Interviewer: The target is a DUF3768 domain-containing protein from Pedomonas sp.

Target sequence: MTRDLDDPAHKARIRELNDQLRQAPFDTSLGQVVLTTAVADFLQSAPELLPKEWLARRLFLLRALAAFDAFDENNDPHQEHDFGFFESWQRTFFFKIDYYDTAGRKGSSDPANPAVTCRVLTVGFPEDY

Starting binder: MSPEVRSALNLLFGGKNLSVEEALEVVEEMIEDYEEMLEELADDPDGDPEEYADIAFMYKSAKIIQAALKAELAQ

The two are predicted to dock like this:
Amino acid sequence: MTRDLDDPAHKARIRELNDQLRQAPFDTSLGQVVLTTAVADFLQSAPELLPKEWLARRLFLLRALAAFDAFDENNDPHQEHDFGFFESWQRTFFFKIDYYDTAGRKGSSDPANPAVTCRVLTVGFPEDY
Amino acid sequence: MSPEVRSALNLLFGGKNLSVEEALEVVEEMIEDYEEMLEELADDPDGDPEEYADIAFMYKSAKIIQAALKAELAQ
């Protein structure tokens, strides 16, 4: 079996790892989740938020991310589940998963292998993309 | 501080300068709040299953964060 080329099992493994991170964004063993500056500012825009309210607003956004499953051949043509648009807070957001090597400096040599991959999931507004 | 905890703190509290101990206090307060809410929803015959699922996600997330912060403090 030739690794990395047209192998359905290899692609399915990448998809599974991406789904696991999206559905459990605080499990740091799966990857890192970051918000763009614009999204972070949006969630902090109310001036009297207490720390637990600030946290709750972020968890609410990530709940919408975790619930996203509307992949199709138009928005996910490579079937990796590494990008999507979702709704929360009456706004549209995107998520995008990038695969880095463990040093975080260049692309992973094999995104299906967590031992050599650092996954970064970014949540932003469409204009941040 | 480990990179994993720094990443979690940035995600949860980005822009706030909370220590690991301060963040843990916030997270533990939220865990207590979520436990009460889940108990109330479970005991309510008219309770909304979707609200229960939302709070359960937030509770599980807070427990993961709590464990990471506690591991950092134990070092």

Designer: All structures and outcomes here come from computation, not from experiment.

Interviewer: What does L11E/L12R/G14M/E29L do to the binder?

Designer: In helix 1, L11 touches target F26, V33, L35 and L62, and L12 touches F26 and L55. Loop residue G14 hydrogen-bonds through its backbone to Q44, while E29 in helix 2 forms a salt bridge with K52. The variant ranks far worse, with no reliable placement on the target. Putting charges against a hydrophobic patch is a plausible cause, though no mutation is isolated. The starting design remains the reference.

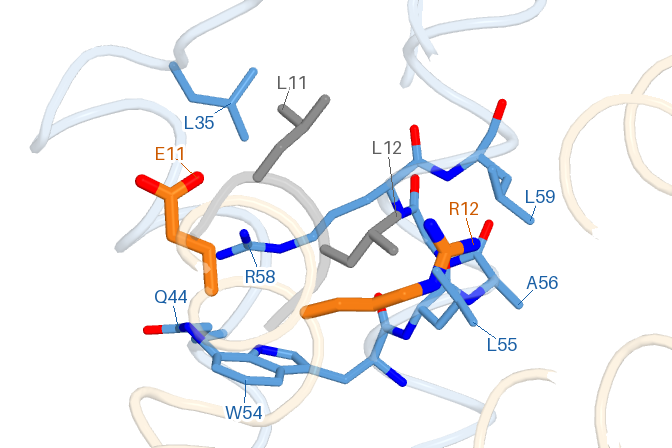
L12R and L11E laid onto the earlier pose near target L35, L55 and R58, with old side chains gray, new ones orange and target residues blue. In every panel, a dashed line is a polar contact in that particular model; the text goes by what most predictions agree on, which may be fewer bonds.

Interviewer: And L11M/F13R/G15K/F57I?

Designer: Besides L11, this changes F13, which rests on target W54 and L55; G15, which has no lasting partner; and F57 in helix 3, which meets P25, L62, R63 and A66. Binding becomes far less likely, by the model, and no dependable pose emerges. Losing two aromatic rings may remove too much hydrophobic contact.

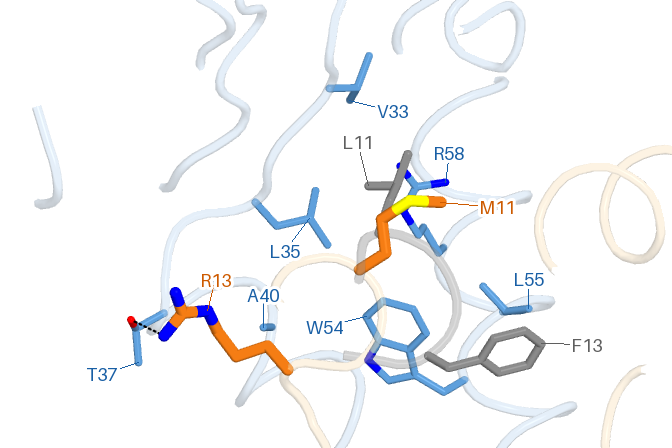
L11M and F13R with target V33, L35, W54 and L55.

Interviewer: What about Y34A alone?

Designer: Y34, in helix 2, only grazes target A56 and L59. The mutation is predicted to be tolerated, without gain, so the reference stays. Alanine loses touch with the target while binder M30 picks up L59, suggesting the ring contributes little here.

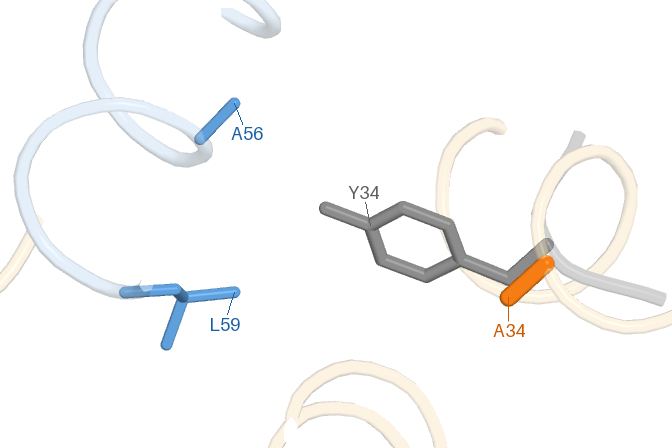
Y34A with target A56 and L59.

Interviewer: How does D54W fare?

Designer: D54, in helix 3, forms a salt bridge with target R63. The replacement ranks worse. Tryptophan lies against F60 and R63, but that apparently cannot make up for the charge pair and two backbone hydrogen bonds lost elsewhere.

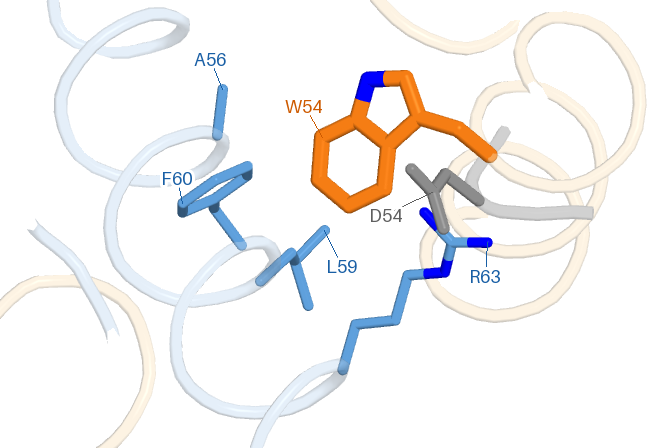
D54W with target F60 and R63.

Interviewer: What happens with E29Q?

Designer: E29 leans on target K52 and pairs with its charge. The mutation is predicted to diminish binding. Glutamine is similar in size but neutral, and it scarcely reaches K52, so the salt bridge probably matters in this design.

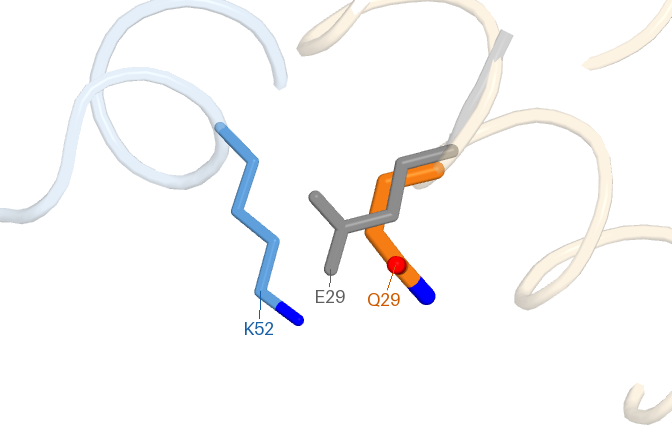
E29Q with target K52.

Interviewer: And L12H?

Designer: L12 sits against target F26 and L55. The variant comes out behind in the prediction. Histidine holds no stable contact, and neighboring L11 loses F26. A polar ring seems poorly suited to this oily surface.

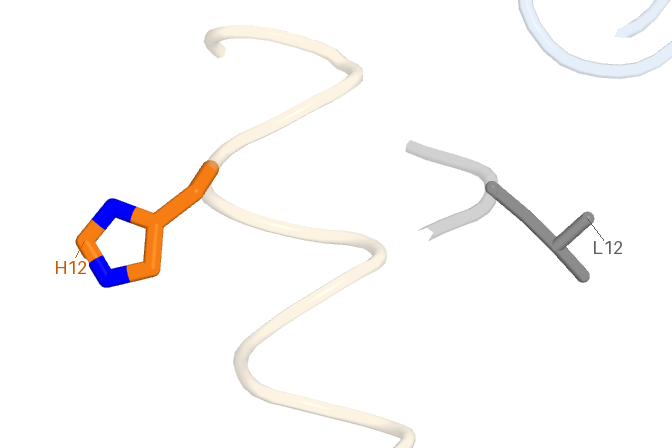
L12H, with the old binder laid onto the new pose and no target residue close enough to draw.

Interviewer: What comes of D54H/F57L/I64L/I65T?

Designer: All lie in helix 3. D54 pairs with target R63, F57 covers the patch around P25 and L62, and I64 and I65 touch F26. The set is predicted to be severely damaging, and the binder cannot be placed with confidence. Weakening the charge pair and hydrophobic contacts together may be responsible.

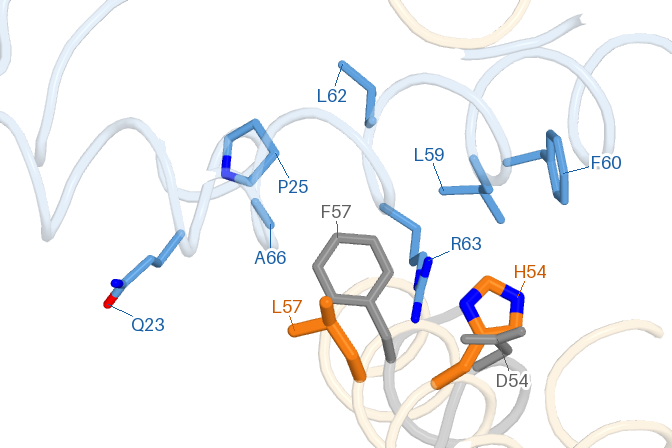
F57L and D54H with target P25, L62, R63 and A66.

Interviewer: How about F57W?

Designer: The phenylalanine contacts target P25, L62, R63 and A66. This step ranks far better and becomes the reference. Tryptophan keeps the same partners, so its larger ring presumably covers them more fully. Binder L12 also gains L59, although F13 loses W54.

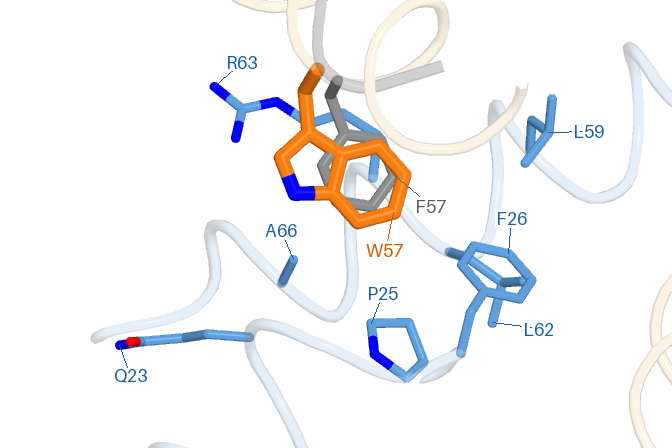
F57W with target P25, L62, R63 and A66.

Interviewer: What does V26A do?

Designer: V26, in helix 2, faces target P51 and K52. The mutation is predicted to boost binding and joins F57W in the reference. Alanine touches the same residues, so the contacts don't explain the gain, though alanine generally suits a helix better than valine.

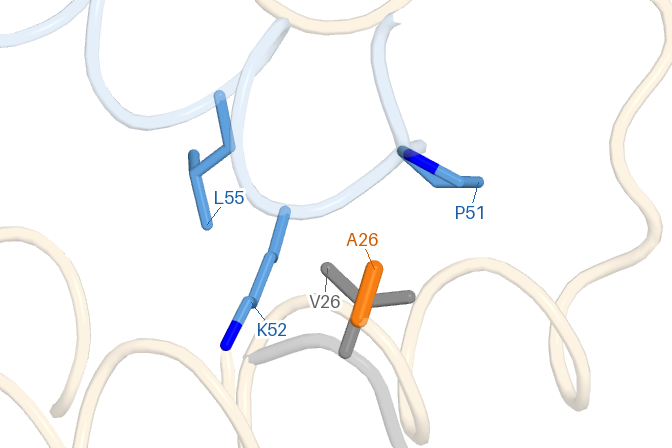
V26A with target P51 and K52.

Interviewer: And A8L/L12M/K16L/S61A?

Designer: A8, in helix 1, has no regular partner. L12 touches target F26, L55 and L59, loop residue K16 touches W54, and S61 in helix 3 touches F26. The combination comes out ahead in the prediction, and all four mutations enter the reference. L8 reaches F26 and T28, M12 adds L62, L16 adds P51, and A61 keeps F26. Broader hydrophobic coverage probably helps, but no single mutation can take the credit.

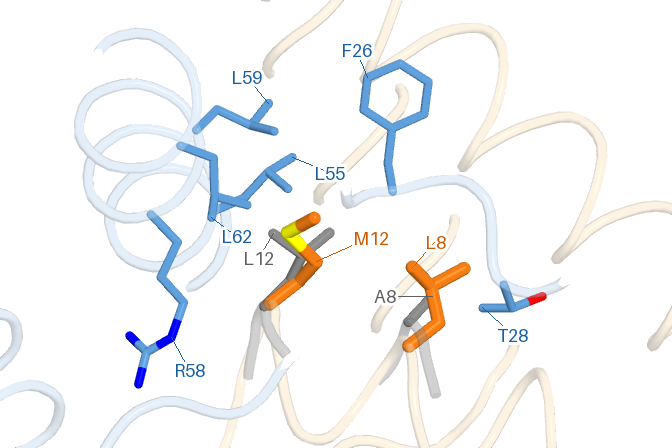
L12M and A8L with target F26, T28, L55, L59 and L62.

Interviewer: What about A61V?

Designer: A61 rests against target F26. The ranking is essentially unchanged, so alanine stays. Valine adds L59, but binder M12 and I65 lose F26, which may cancel the benefit.

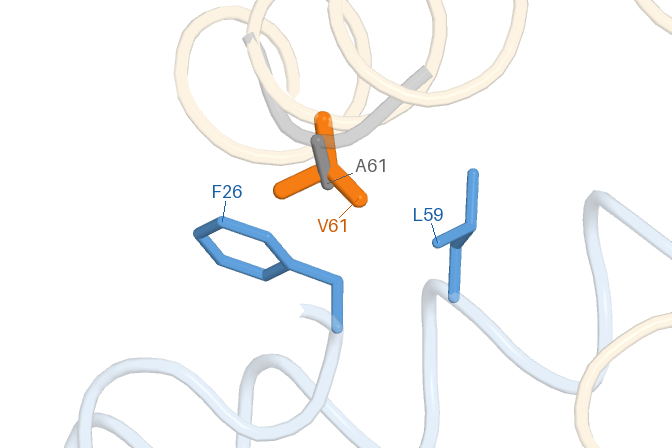
A61V with target F26 and L59.

Interviewer: And E4A?

Designer: E4, early in helix 1, touches target T28. The model finds binding about equally likely, and E4 stays. Alanine only brushes T28, suggesting that this contact is dispensable.

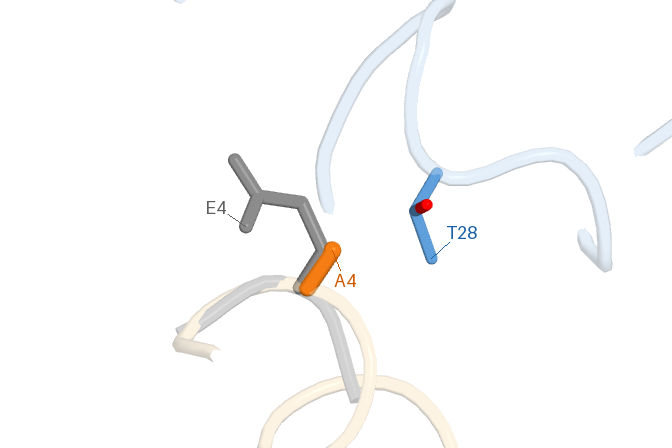
E4A with target T28.

Interviewer: How does A62L turn out?

Designer: A62, in helix 3, makes faint contact with target L59. The mutation is predicted to be damaging. Leucine reaches L55 and L59, but binder M12 loses F26 and Y34 loses L59. The added bulk may crowd its neighbors out of position.

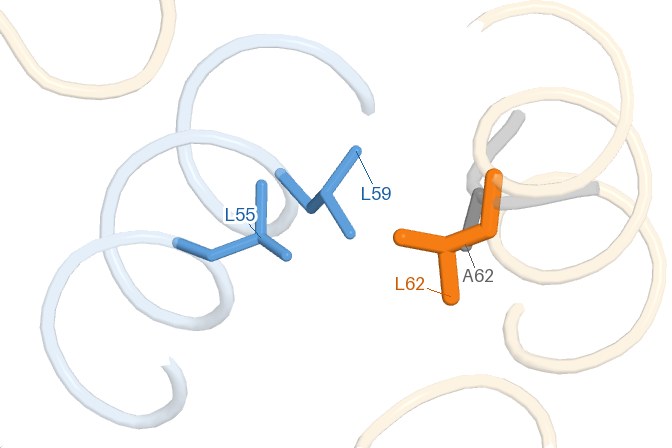
A62L with target L55 and L59.

Interviewer: What follows from L11V/F13I/G14W/M30W?

Designer: L11 meets target V33, L35 and L62, with a backbone hydrogen bond to R58. F13 touches L55, G14 skims W54 and R58, and M30 in helix 2 lies across K52, L55 and A56. The variant falls far behind in the prediction. V11 keeps the hydrogen bond but only V33 among its hydrophobic partners, and I13 loses L55. W14 bonds to R58 through its backbone, and W30 trades K52 for L59. Thinner packing along helix 1 is one possible cause.

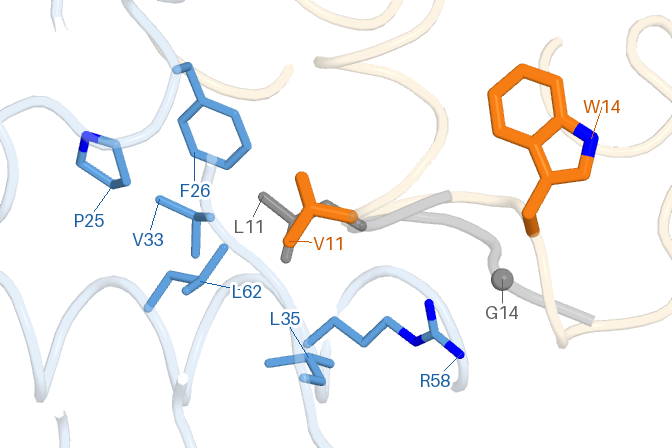
L11V and G14W with target V33, L35, R58 and L62.

Interviewer: And L18R/E29T/Y34F/I64V?

Designer: Loop residue L18 is at the edge of target P51, while E29 touches K52, Y34 now touches L59, and I64 touches F26. Together they rank worse. R18 settles against P51 and the others keep their partners, but binder M12, L16 and A26 each lose one. Those indirect losses may explain the drop.

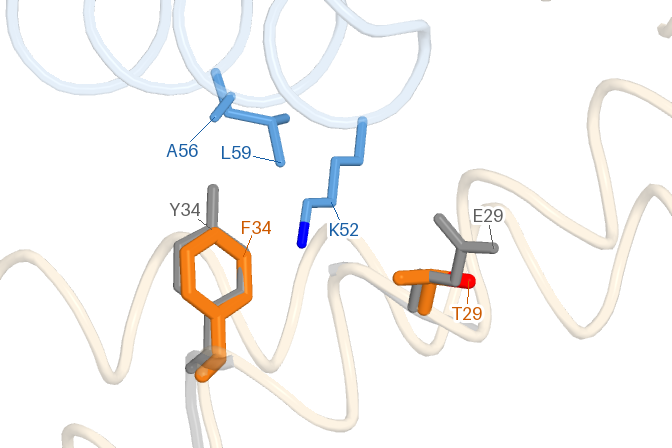
Y34F and E29T with target K52, A56 and L59.

Interviewer: What does the charge reversal E29K do?

Designer: In this reference, E29 touches target K52 without a salt bridge. The change is predicted to be tolerated, with no advantage, so it is not kept. Lysine hardly meets K52. Unlike the earlier E29Q, it has no charge pair to break, which could explain the difference.

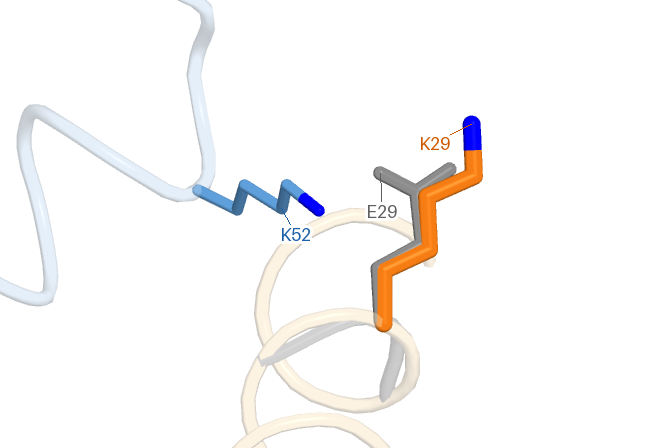
E29K with target K52.

Interviewer: And M30E?

Designer: M30 spans target K52, L55 and A56. The variant ranks about level, and methionine stays. Glutamate loses K52 but retains L55 and A56, perhaps using the nonpolar stem of its side chain.

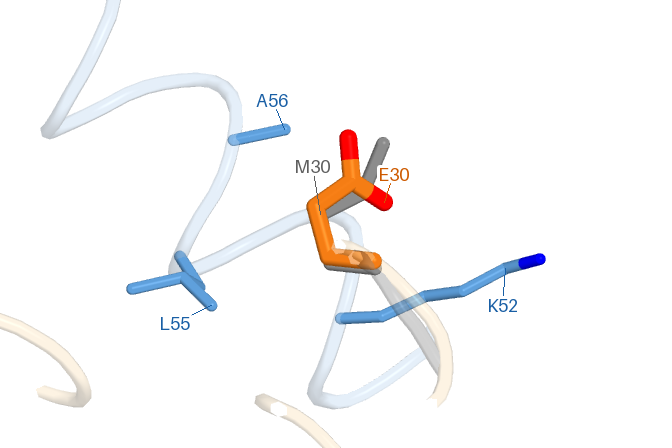
M30E with target K52, L55 and A56.

Interviewer: What about L16F/D54W/W57Q/I64W?

Designer: L16 touches target P51 and W54, and D54 pairs with R63. W57 covers P25, F26, L62, R63 and A66, and I64 touches F26. This variant is far less likely to bind, by the model. The new tryptophan at binder position 54 takes over W57's partners, but the salt bridge is gone. Q57 only skims A24 and F26, F16 loses P51, and W64 finds no lasting partner. Relocating the ring apparently cannot offset these combined losses.

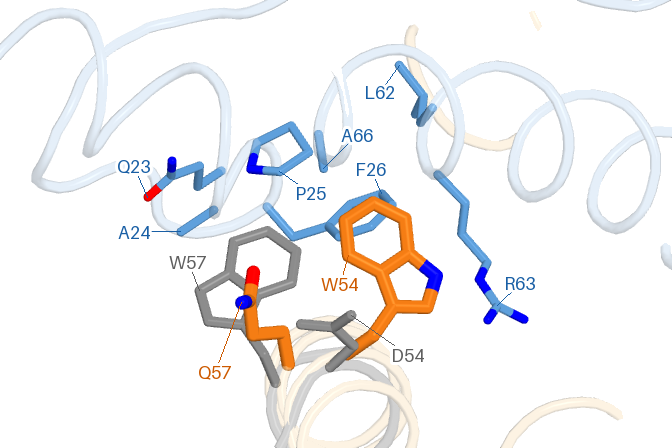
W57Q and D54W near target P25, F26, L62 and R63, with the old binder laid onto the new pose.

Interviewer: Which design is best overall?

Designer: The reference carrying A8L/L12M/K16L/V26A/F57W/S61A. It ranks far better than the start, with a confidently predicted interface.

Final binder: MSPEVRSLLNLMFGGLNLSVEEALEAVEEMIEDYEEMLEELADDPDGDPEEYADIAWMYKAAKIIQAALKAELAQ

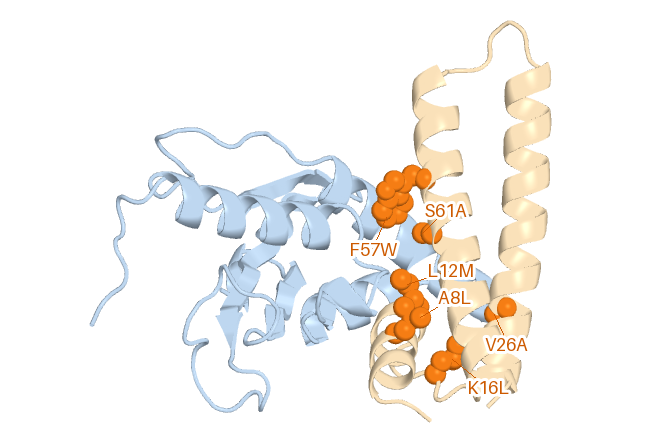
The final complex, with the target pale blue, the binder pale orange and side chains that differ from the start as orange spheres.

Interviewer: What does this target want from a binder?

Designer: The predictions favor broad hydrophobic coverage of target F26, L55, L59 and L62. The clearest gain is tryptophan at binder position 57, lying across P25, F26, L62, R63 and A66. Binder L11 reaches V33 and L35 and bonds to R58 through its backbone. Nonpolar side chains at 8, 12, 16, 58, 64 and 65 extend the coverage, though the gains at 8, 12 and 16 appear only within a combined step.

Alanine is favored at binder positions 26 and 62, and suffices at 61. Aspartate at 54 complements target R63, while D33 pairs with K52 but is never varied. Positions 4, 29 and 30 accept the single changes tried late on, although 29 seems to need its charge when it forms a salt bridge.

The predictions argue against a polar ring at 12, extra bulk at 62, and trading the charge pair at 54 for more surface contact. Combinations that shrink the side chains at 11 or 57 also fare badly.